# Round-by-round design notes: an 86-residue minibinder against a PPOX class F420-dependent oxidoreductase

The target is a PPOX class F420-dependent oxidoreductase, and the sequence shown may be one domain of it.

Target sequence: MAVKLTDEQAKLLRDAKSFIHLATINKDGSPQVSPVWVDFDGTNVVINSEQKRRKVRNMKRDPRVSFSVQDPANPYHYVEIRGRVIEITPNGGFEGIDRLAKKYMGVDKYPGNQPGDVRVIIKIEPEHITGMG

Starting binder sequence: GEEEEFEEAIELLMEILEEDDNDQEELEAMEELLMMLLQLVVRSGMSEETKAYMMMFIPDLLEEVDDQLVDLEEEELEEQEAEESS

Here is the predicted structure of the unmutated complex.
Amino acid sequence: MAVKLTDEQAKLLRDAKSFIHLATINKDGSPQVSPVWVDFDGTNVVINSEQKRRKVRNMKRDPRVSFSVQDPANPYHYVEIRGRVIEITPNGGFEGIDRLAKKYMGVDKYPGNQPGDVRVIIKIEPEHITGMG
Amino acid sequence: GEEEEFEEAIELLMEILEEDDNDQEELEAMEELLMMLLQLVVRSGMSEETKAYMMMFIPDLLEEVDDQLVDLEEEELEEQEAEESS
């Protein structure tokens, strides 16, 4: 069932230049973990990726995910979230990565897109939250 | 200078990965090159802004290399299983 983040936890995802370390499930059941830029829309965790990446294929096949995120200013302050992917959409995907590029890099346009890329917005509903600090 | 050389190397690797026809030896060589570039960026005299750009792109390229390596491994296993069942 969905749970709410505290204001402090939400700020760590929305405002800080933090990286979540996102775990997804490979086809054979083994874990994949990678650092990802993050946003928060007031209810759900929001990330952006290119549609062909293995983590996206994993999330389409099995929506169960988990991640930790450390406060960049304090390594003992972190949040761990277990959640479920509830939406993967290309709608607004390029605008979404541009918003993240503005947050993390201070630029209006994400410079890393290649010809043929399709950016997807991925929404993760939190189901369980723990952490320290 | 040094920044231009790194940008050229990254652009070339991006072009090679885009073709998506690399074999395992090529992908492993790219992985080693990208790991070496990371170390060089950390120790470089580049501006902090340029380092931030490089420290963002190189790990993303490493993940794409790993995605392609896993894809190749899965294709090889599927071919072996098909041959064994025929």

The structures and the effects on binding described here are all computed, not measured: each verdict reflects how a structure prediction model scored the interface.

## Round 1: E49→K and E74→W

These two mutations, both on the binder's helix 3, were made together in the starting design. The pair is predicted to stabilize the complex, so both were carried into the template.

E49 had no lasting contact with the target, and K49 had none either. The visible change was at position 74, near the far end of the helix. E74 had only grazed the target's K27, while W74 lay against N26, K27 and R54. A likely reason is that a large aromatic side chain can cover more of this surface, including the long side chains of K27 and R54, than a glutamate can. The contacts point to W74, but the two mutations were never separated.

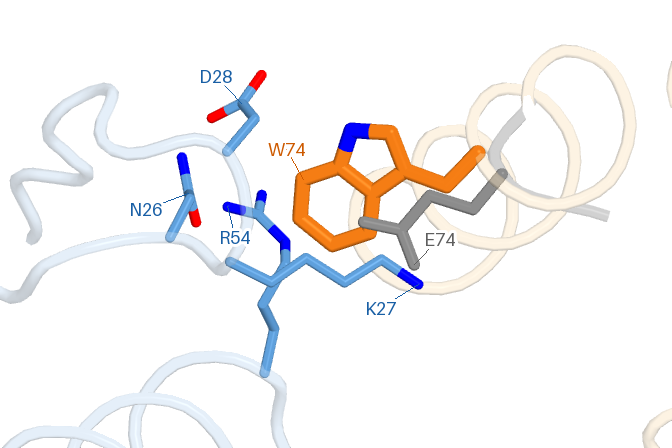
Close-up of E74→W, with the old side chain in gray, the new one in orange and target residues N26, K27, D28 and R54 in blue. Dashes in these pictures mark polar contacts in a single prediction; the text counts only contacts that most of the models share.

## Round 2: M56→Y

This round changed one residue in the middle of the binder's helix 3. M56→Y is predicted to destabilize the complex by a wide margin, and the template stayed as it was.

M56 had been packed against the target's F19 and W37. Y56 did not lack contacts: it reached F19, V36, W37, I97 and Y110, and its side chain hydrogen-bonded to R119 and to the backbone of N48. But the binder shifted on the target. F57 lost its packing on P111, and both E63 and D67 lost their salt bridges with R53. The bulkier, polar-tipped tyrosine probably fit only by moving the helix, at the expense of its neighbors. A longer list of contacts at one position does not guarantee a better interface.

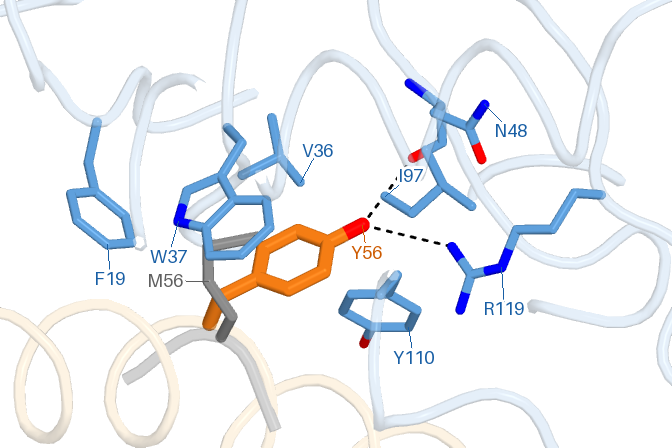
Close-up of M56→Y, with the old binder laid onto the new pose and target residues F19, V36, W37, N48, I97, Y110 and R119 drawn.

## Round 3: E15→Y and E18→Y

Here two glutamates on the binder's helix 1 became tyrosines. The pair is predicted to leave the stability of the complex about where it was, so neither was kept.

Position 15 made no lasting contact with the target before or after. E18 had lightly touched Q114 and P115 on a target loop, and Y18 packed on Q114 more firmly. On helix 3, the binder's E64 also picked up a salt bridge with the target's R53. These look like gains, yet the verdict barely moved, and the contacts do not explain why.

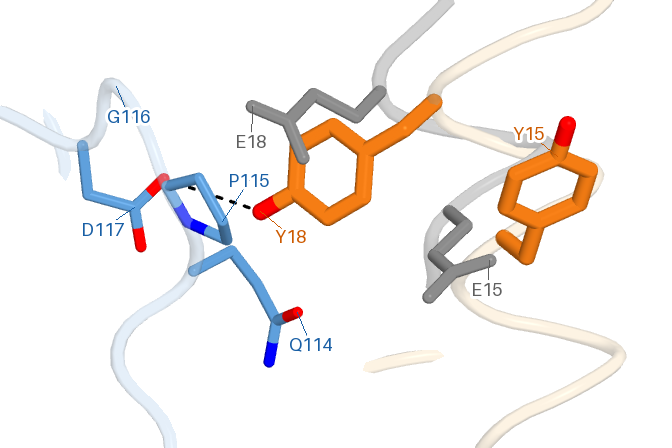
Close-up of E18→Y and E15→Y, with target residues Q114, P115, G116 and D117 drawn.

## Round 4: F57→Y and V70→K

Both mutations sat on the binder's helix 3, about four turns apart. Together they are predicted to destabilize the complex strongly, and the template was unchanged.

In the template, F57 packed on the target's P111 and G112, and V70 packed on R54. The model did not settle on a dependable placement for the double mutant, so its new contacts cannot be read. One plausible problem is charge: K70 puts a positive side chain where V70 had been resting on a positively charged arginine. F57→Y adds a polar hydroxyl to a greasy contact, and its share of the loss is unknown.

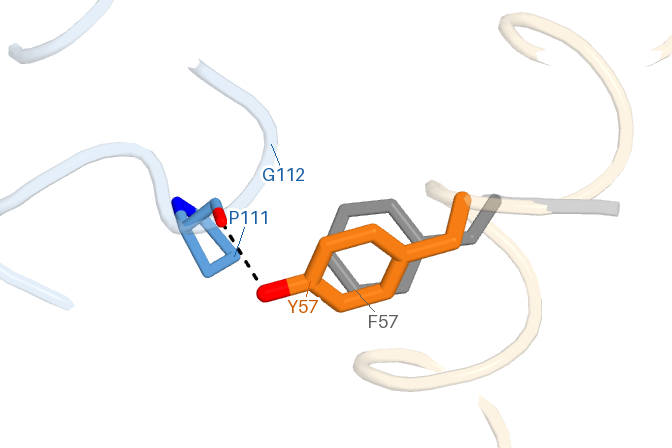
Close-up of F57→Y as modelled alongside V70→K, with target residues P111 and G112 drawn.

## Round 5: F57→Y and W74→F

F57→Y came up again, this time with a smaller aromatic at position 74. The combination is predicted to destabilize the complex severely, so the template kept F57 and W74.

F57 had its packing on the target's P111 and G112, and W74 covered N26, K27 and R54. Again no trustworthy pose emerged. Phenylalanine is still aromatic but smaller than tryptophan, so it may cover less of that patch. F57→Y has now appeared in two poor pairs, which is suggestive, but each had a partner that could share the blame.

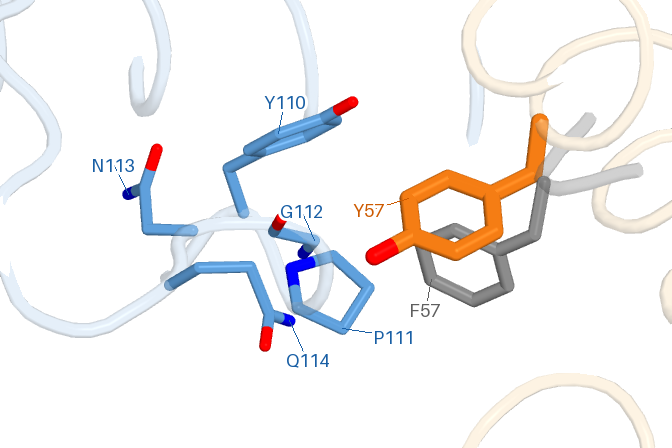
Close-up of F57→Y as modelled alongside W74→F, with target residues Y110, P111, G112, N113 and Q114 drawn.

## Round 6: E63→L and V70→A

This round changed two helix 3 residues that face the target's arginine-rich strip. The pair is predicted to destabilize the complex by a large amount, and neither mutation was retained.

E63 had been busy: it formed salt bridges with the target's R53 and K55, hydrogen-bonded to Q32 and packed on R53. V70 packed on R54. Leucine cannot form a salt bridge, which probably matters beside two positive residues, and alanine offers less surface than valine. The model gave no reliable pose, so the two effects cannot be told apart.

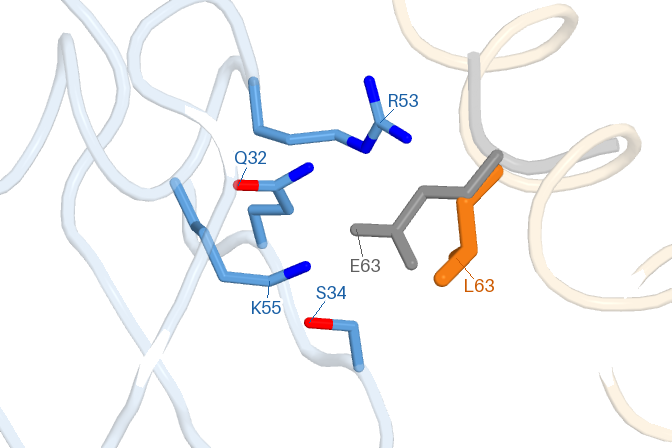
Close-up of E63→L, with target residues Q32, S34, R53 and K55 drawn.

## Round 7: E18→I and D67→E

One mutation fell on the binder's helix 1 and the other on helix 3. Together they are predicted to destabilize the complex heavily, leaving the template in place.

E18 had only a light touch on the target's Q114 and P115. D67 did far more: salt bridges with R53 and R54, packing on R54, and a side-chain hydrogen bond to R54's backbone. Glutamate keeps the negative charge but is longer, so it may not fit the same close set of contacts. With no dependable pose, that remains a guess, and E18→I could have contributed.

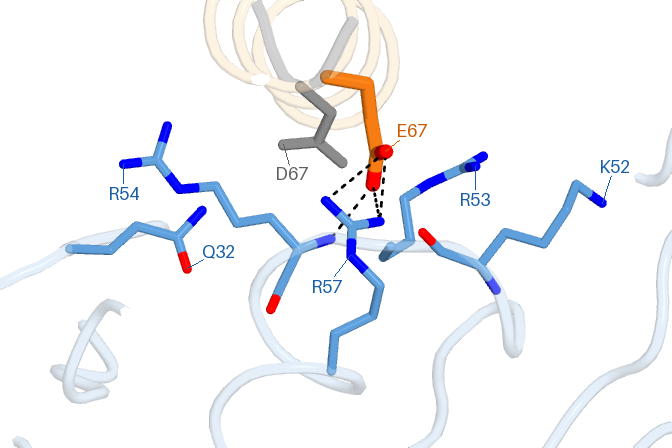
Close-up of D67→E, with target residues Q32, K52, R53, R54 and R57 drawn.

## Round 8: D66→G and W74→E

Two more helix 3 positions changed here. The pair is predicted to destabilize the complex, though less drastically than in the preceding few rounds, and the template did not change.

D66 had a salt bridge with the target's R54, and G66 made no lasting contact. W74 gave up its packing on N26, K27 and R54, while E74 gained a salt bridge with R54. Other binder acids rearranged: E64 paired with R53, D71 with R54, and D67 hydrogen-bonded to Q32 but lost its salt bridge with R54. The new charge pairs apparently did not make up for the lost aromatic packing and the lost D66 contact.

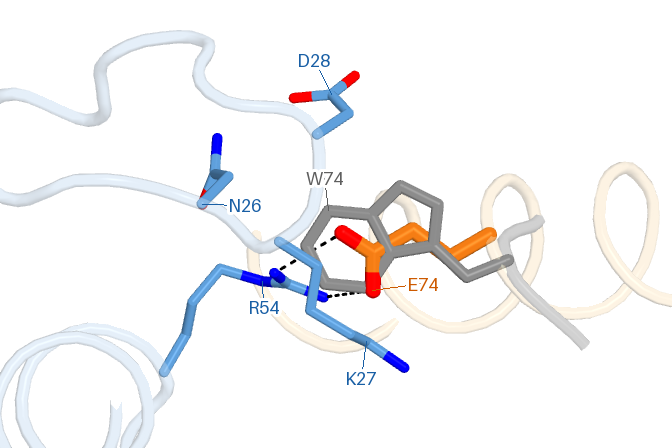
Close-up of W74→E, with target residues N26, K27, D28 and R54 drawn.

## Round 9: F57→L and V70→A

This pair trimmed two nonpolar side chains on the binder's helix 3. It is predicted to destabilize the complex greatly, so F57 and V70 remained.

F57 packed on the target's P111 and G112, and V70 on R54. Both replacements are nonpolar but smaller, so lost packing is a reasonable suspicion. The model again found no pose worth trusting. V70→A has now been part of two strongly unfavorable pairs, without ever being tested alone.

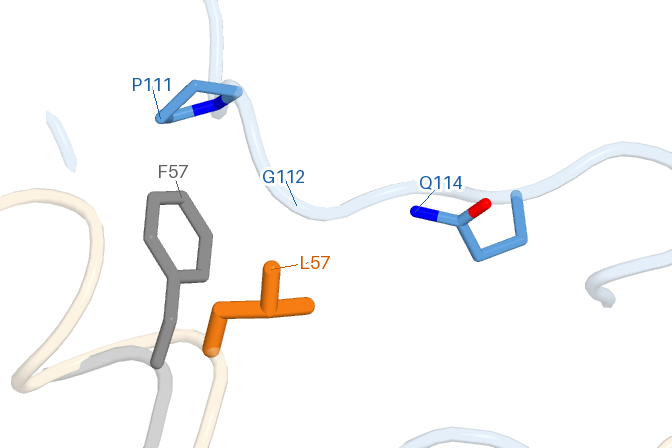
Close-up of F57→L, with target residues P111, G112 and Q114 drawn.

## Round 10: D67→Y and W74→E

Both mutations altered the helix 3 surface that meets the target's R54. They are predicted to destabilize the complex by a wide margin, and the template was left alone.

D67 supplied salt bridges to R53 and R54 and a side-chain hydrogen bond to R54's backbone, while W74 packed on N26, K27 and R54. Tyrosine has no negative charge to offer the arginines, which is the likeliest weakness here. No reliable pose was returned. W74→E had done less damage beside D66→G, which hints that D67→Y made matters worse, but the partners differed.

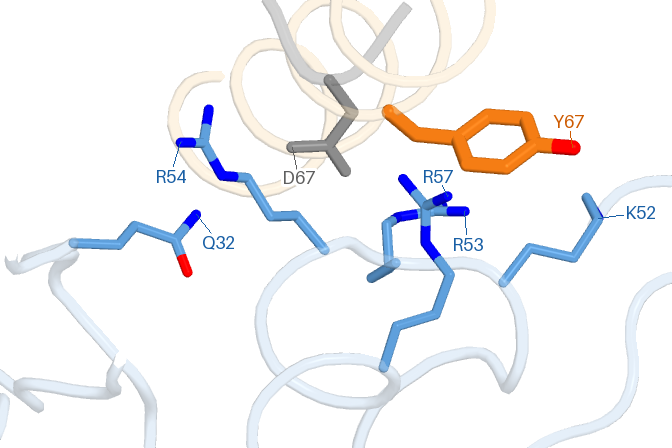
Close-up of D67→Y as modelled alongside W74→E, with target residues Q32, K52, R53, R54 and R57 drawn.

## Round 11: D71→E and E78→S

This round touched two acids toward the end of the binder's helix 3. The pair is predicted to destabilize the complex strongly, and both acids stayed.

D71 had a salt bridge with the target's R57, and E78 had one with K27. E78→S removes a charge that was paired with a lysine, a plausible cost. D71→E keeps the charge on a longer side chain, and whether that hurt is unclear. The modelled pose was too uncertain to show which contacts survived.

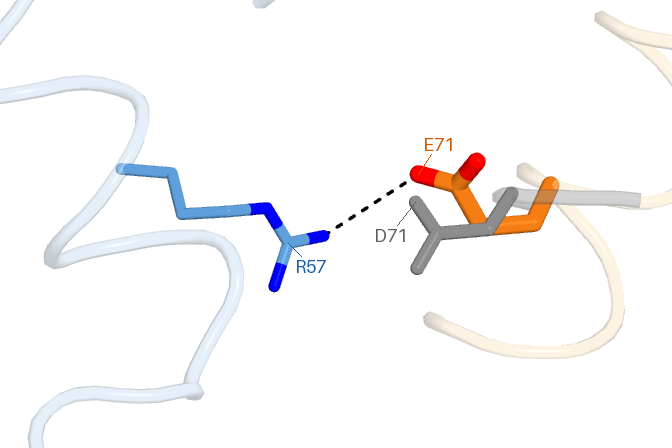
Close-up of D71→E, with target residue R57 drawn.

## Round 12: L38→F and W74→D

One mutation was on the binder's helix 2, away from the target, and the other returned to position 74. Together they are predicted to destabilize the complex, by a moderate rather than a drastic amount, so the template held.

Neither L38 nor F38 made a lasting target contact. W74 lost its packing on N26, K27 and R54, and D74 kept only a faint touch on K27. A short acid probably cannot replace the surface a tryptophan covers, even near positive residues. L38→F might still have acted indirectly, through the binder's own fold.

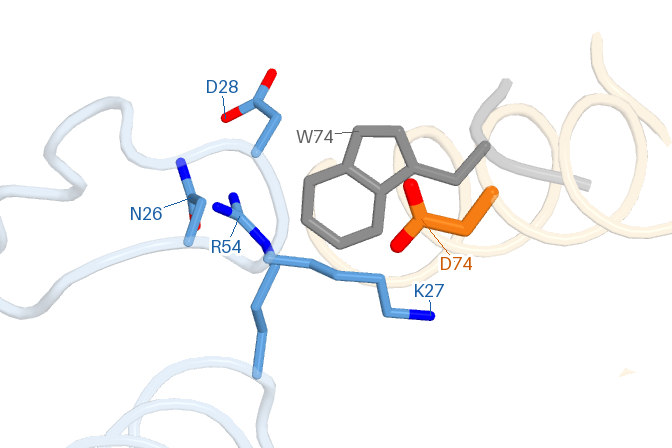
Close-up of W74→D, with target residues N26, K27, D28 and R54 drawn.

## Round 13: Y53→S and E63→I

These mutations replaced an aromatic and an acid on the binder's helix 3. The pair is predicted to destabilize the complex by a large amount, and it was not carried forward.

Y53 packed on the target's M105. E63 had salt bridges with R53 and K55 and a hydrogen bond to Q32. Serine is small and polar, a poor replacement for packing on methionine, and isoleucine cannot pair with R53 or K55 through charge. No dependable pose was available to divide the blame.

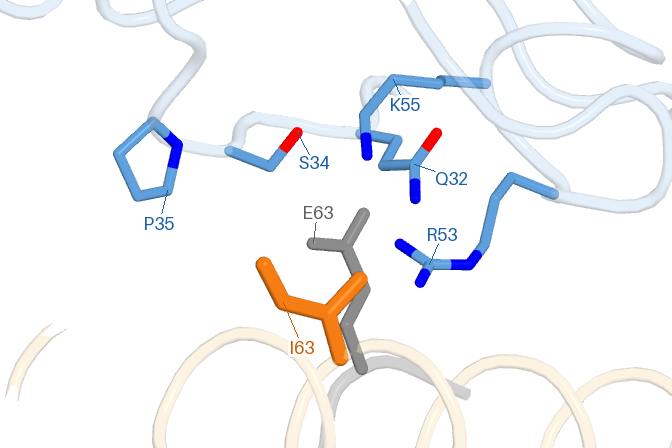
Close-up of E63→I, with target residues Q32, S34, P35, R53 and K55 drawn.

## Round 14: E18→Y and F57→M

E18→Y returned on helix 1, now with a methionine at position 57 on helix 3. The pair is predicted to stabilize the complex, and the template took on both mutations.

The contacts do not make the reason obvious. Y18 only lightly touched the target's R53 and Q114, and M57 lightly touched G112 and Q114 where F57 had packed on P111 and G112. M14 lost its packing on Q114, and D67 lost its salt bridge with R53. One possible factor is that E18→Y removes a negative charge that sat near the target's D117 in the starting design. E18→Y was roughly neutral beside E15→Y, so the gain may depend on F57→M or on the combination.

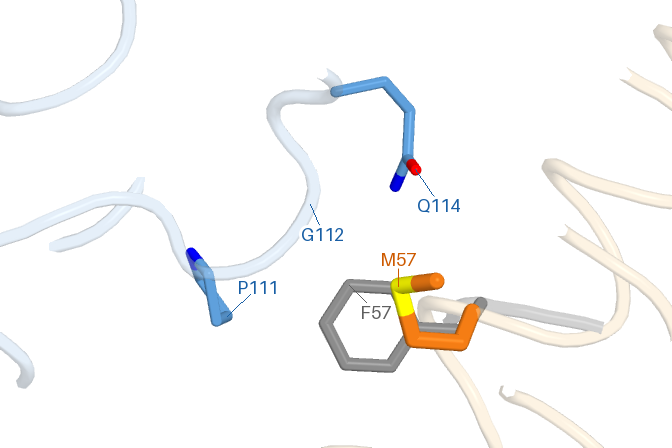
Close-up of F57→M, with target residues P111, G112 and Q114 drawn.

## Round 15: M14→N and D67→Y

This round paired a helix 1 mutation with a second try at D67→Y. The result is predicted to destabilize the complex severely, and the template kept M14 and D67.

M14 made only slight contact with the target's Q114. D67 still had its salt bridge with R54, packed on it, and hydrogen-bonded to its backbone. Losing the acid beside R54 is again the likely problem, though the pose was unreliable and M14→N was not tested separately.

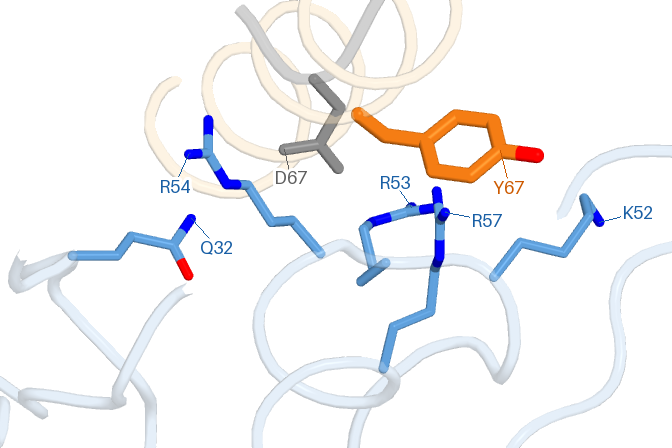
Close-up of D67→Y as modelled alongside M14→N, with target residues Q32, K52, R53, R54 and R57 drawn.

## Round 16: E64→I

Here a single acid on the binder's helix 3 became a branched nonpolar residue. E64→I is predicted to stabilize the complex, and it joined the template.

E64 had a salt bridge with the target's R53, while I64 packed on that same arginine. M14 also regained its packing on Q114. Nonpolar contact with the long arginine side chain may be worth more here than one more charge pair, since E63 and D60 lie close by on the same helix. Because the mutation was made alone, the predicted gain belongs to it.

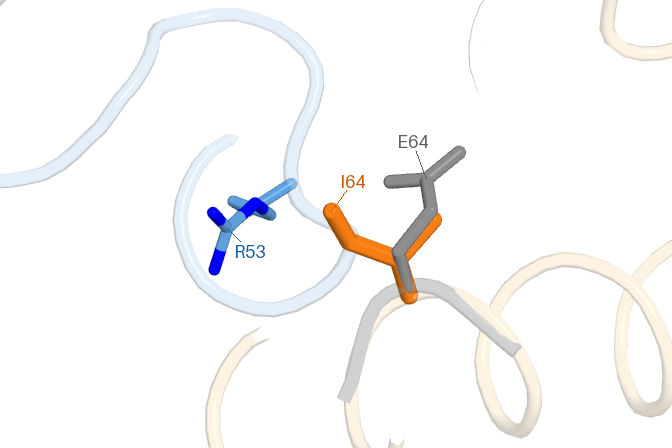
Close-up of E64→I, with target residue R53 drawn.

## Round 17: M14→Y and Y53→I

One mutation put a tyrosine on helix 1, and the other took one away from helix 3. The pair is predicted to stabilize the complex, so both entered the template.

Y14 packed on the target's Q114, as M14 had. Y53 had packed on P111, and I53 packed on both P111 and M105. M56 gave up its own contact with M105. A compact nonpolar side chain probably suits the methionine and proline here, but the share owed to each mutation is unknown.

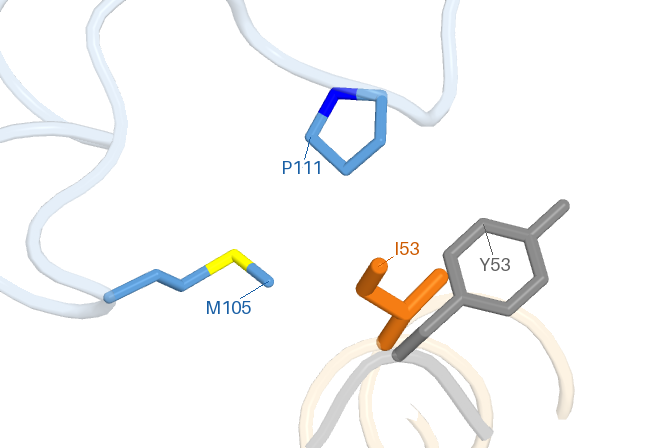
Close-up of Y53→I, with target residues M105 and P111 drawn.

## Round 18: E11→K and M57→L

This round changed a helix 1 residue and revisited position 57. The pair is predicted to be close to neutral for the stability of the complex, and the template was not updated.

Position 11 made no lasting target contact as either glutamate or lysine. M57 had lightly touched P111, G112 and Q114, and L57 kept the touches on P111 and G112. M56 regained its packing on M105. Methionine and leucine are both nonpolar and similar in size, which fits the small change.

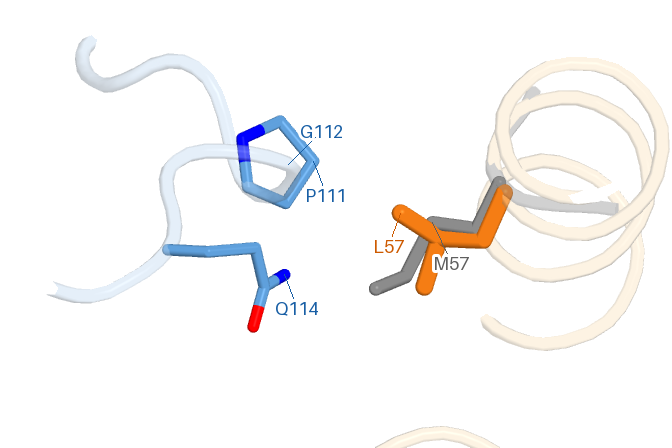
Close-up of M57→L, with target residues P111, G112 and Q114 drawn.

## The best design

The best design is the template as it stood after round 17. It carries E49→K, E74→W, E18→Y, F57→M, E64→I, M14→Y and Y53→I, and it is predicted to form a far more stable complex than the starting design.

Final binder sequence: GEEEEFEEAIELLYEILYEDDNDQEELEAMEELLMMLLQLVVRSGMSEKTKAIMMMMIPDLLEIVDDQLVDLEWEELEEQEAEESS

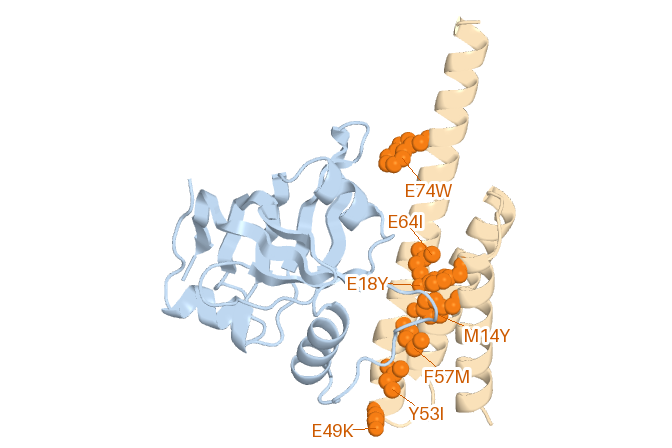
The whole final complex, with the target in pale blue, the binder in pale orange and the side chains that differ from the start shown as orange spheres.

## What this target wants from a binder

The predictions favor a helix 3 that matches acids to the target's positive strip. In the final model, D60 pairs with R53, E63 with K55, D66 and D67 with R54, D71 with R57, and E78 with K27. Keep aspartate at 67: every pair that replaced it, even with glutamate, fared very badly. Keep glutamate at 63, where leucine and isoleucine both appeared in heavily unfavorable pairs. The evidence for D66, D71 and E78 is thinner, one pair each, and D60 was never varied. More acid is not always better, though: at 64, isoleucine packed on R53 was favored over glutamate, and that test was clean.

Between the acids, the helix needs nonpolar surface. Valine suits 70, where it packs on R54; lysine and alanine there came only in poor pairs. Position 74 favors tryptophan, which covers N26, K27, D28 and R54, and pairs containing phenylalanine, glutamate or aspartate all did worse.

Near M105, P111 and G112, the predictions favor isoleucine at 53 and methionine at 56 and 57. Tyrosine at 56 is the clearest thing to avoid, since it was tested alone and shifted the binder. Tyrosine at 57 appeared only in poor pairs, while leucine at 57 was tolerated in the later template.

On helix 1, tyrosines at 14 and 18 pack on Q114, and Y18 also hydrogen-bonds to D117. An acid at 18 sits near that aspartate and is best avoided. Both tyrosines arrived with partners, so their individual value is still open.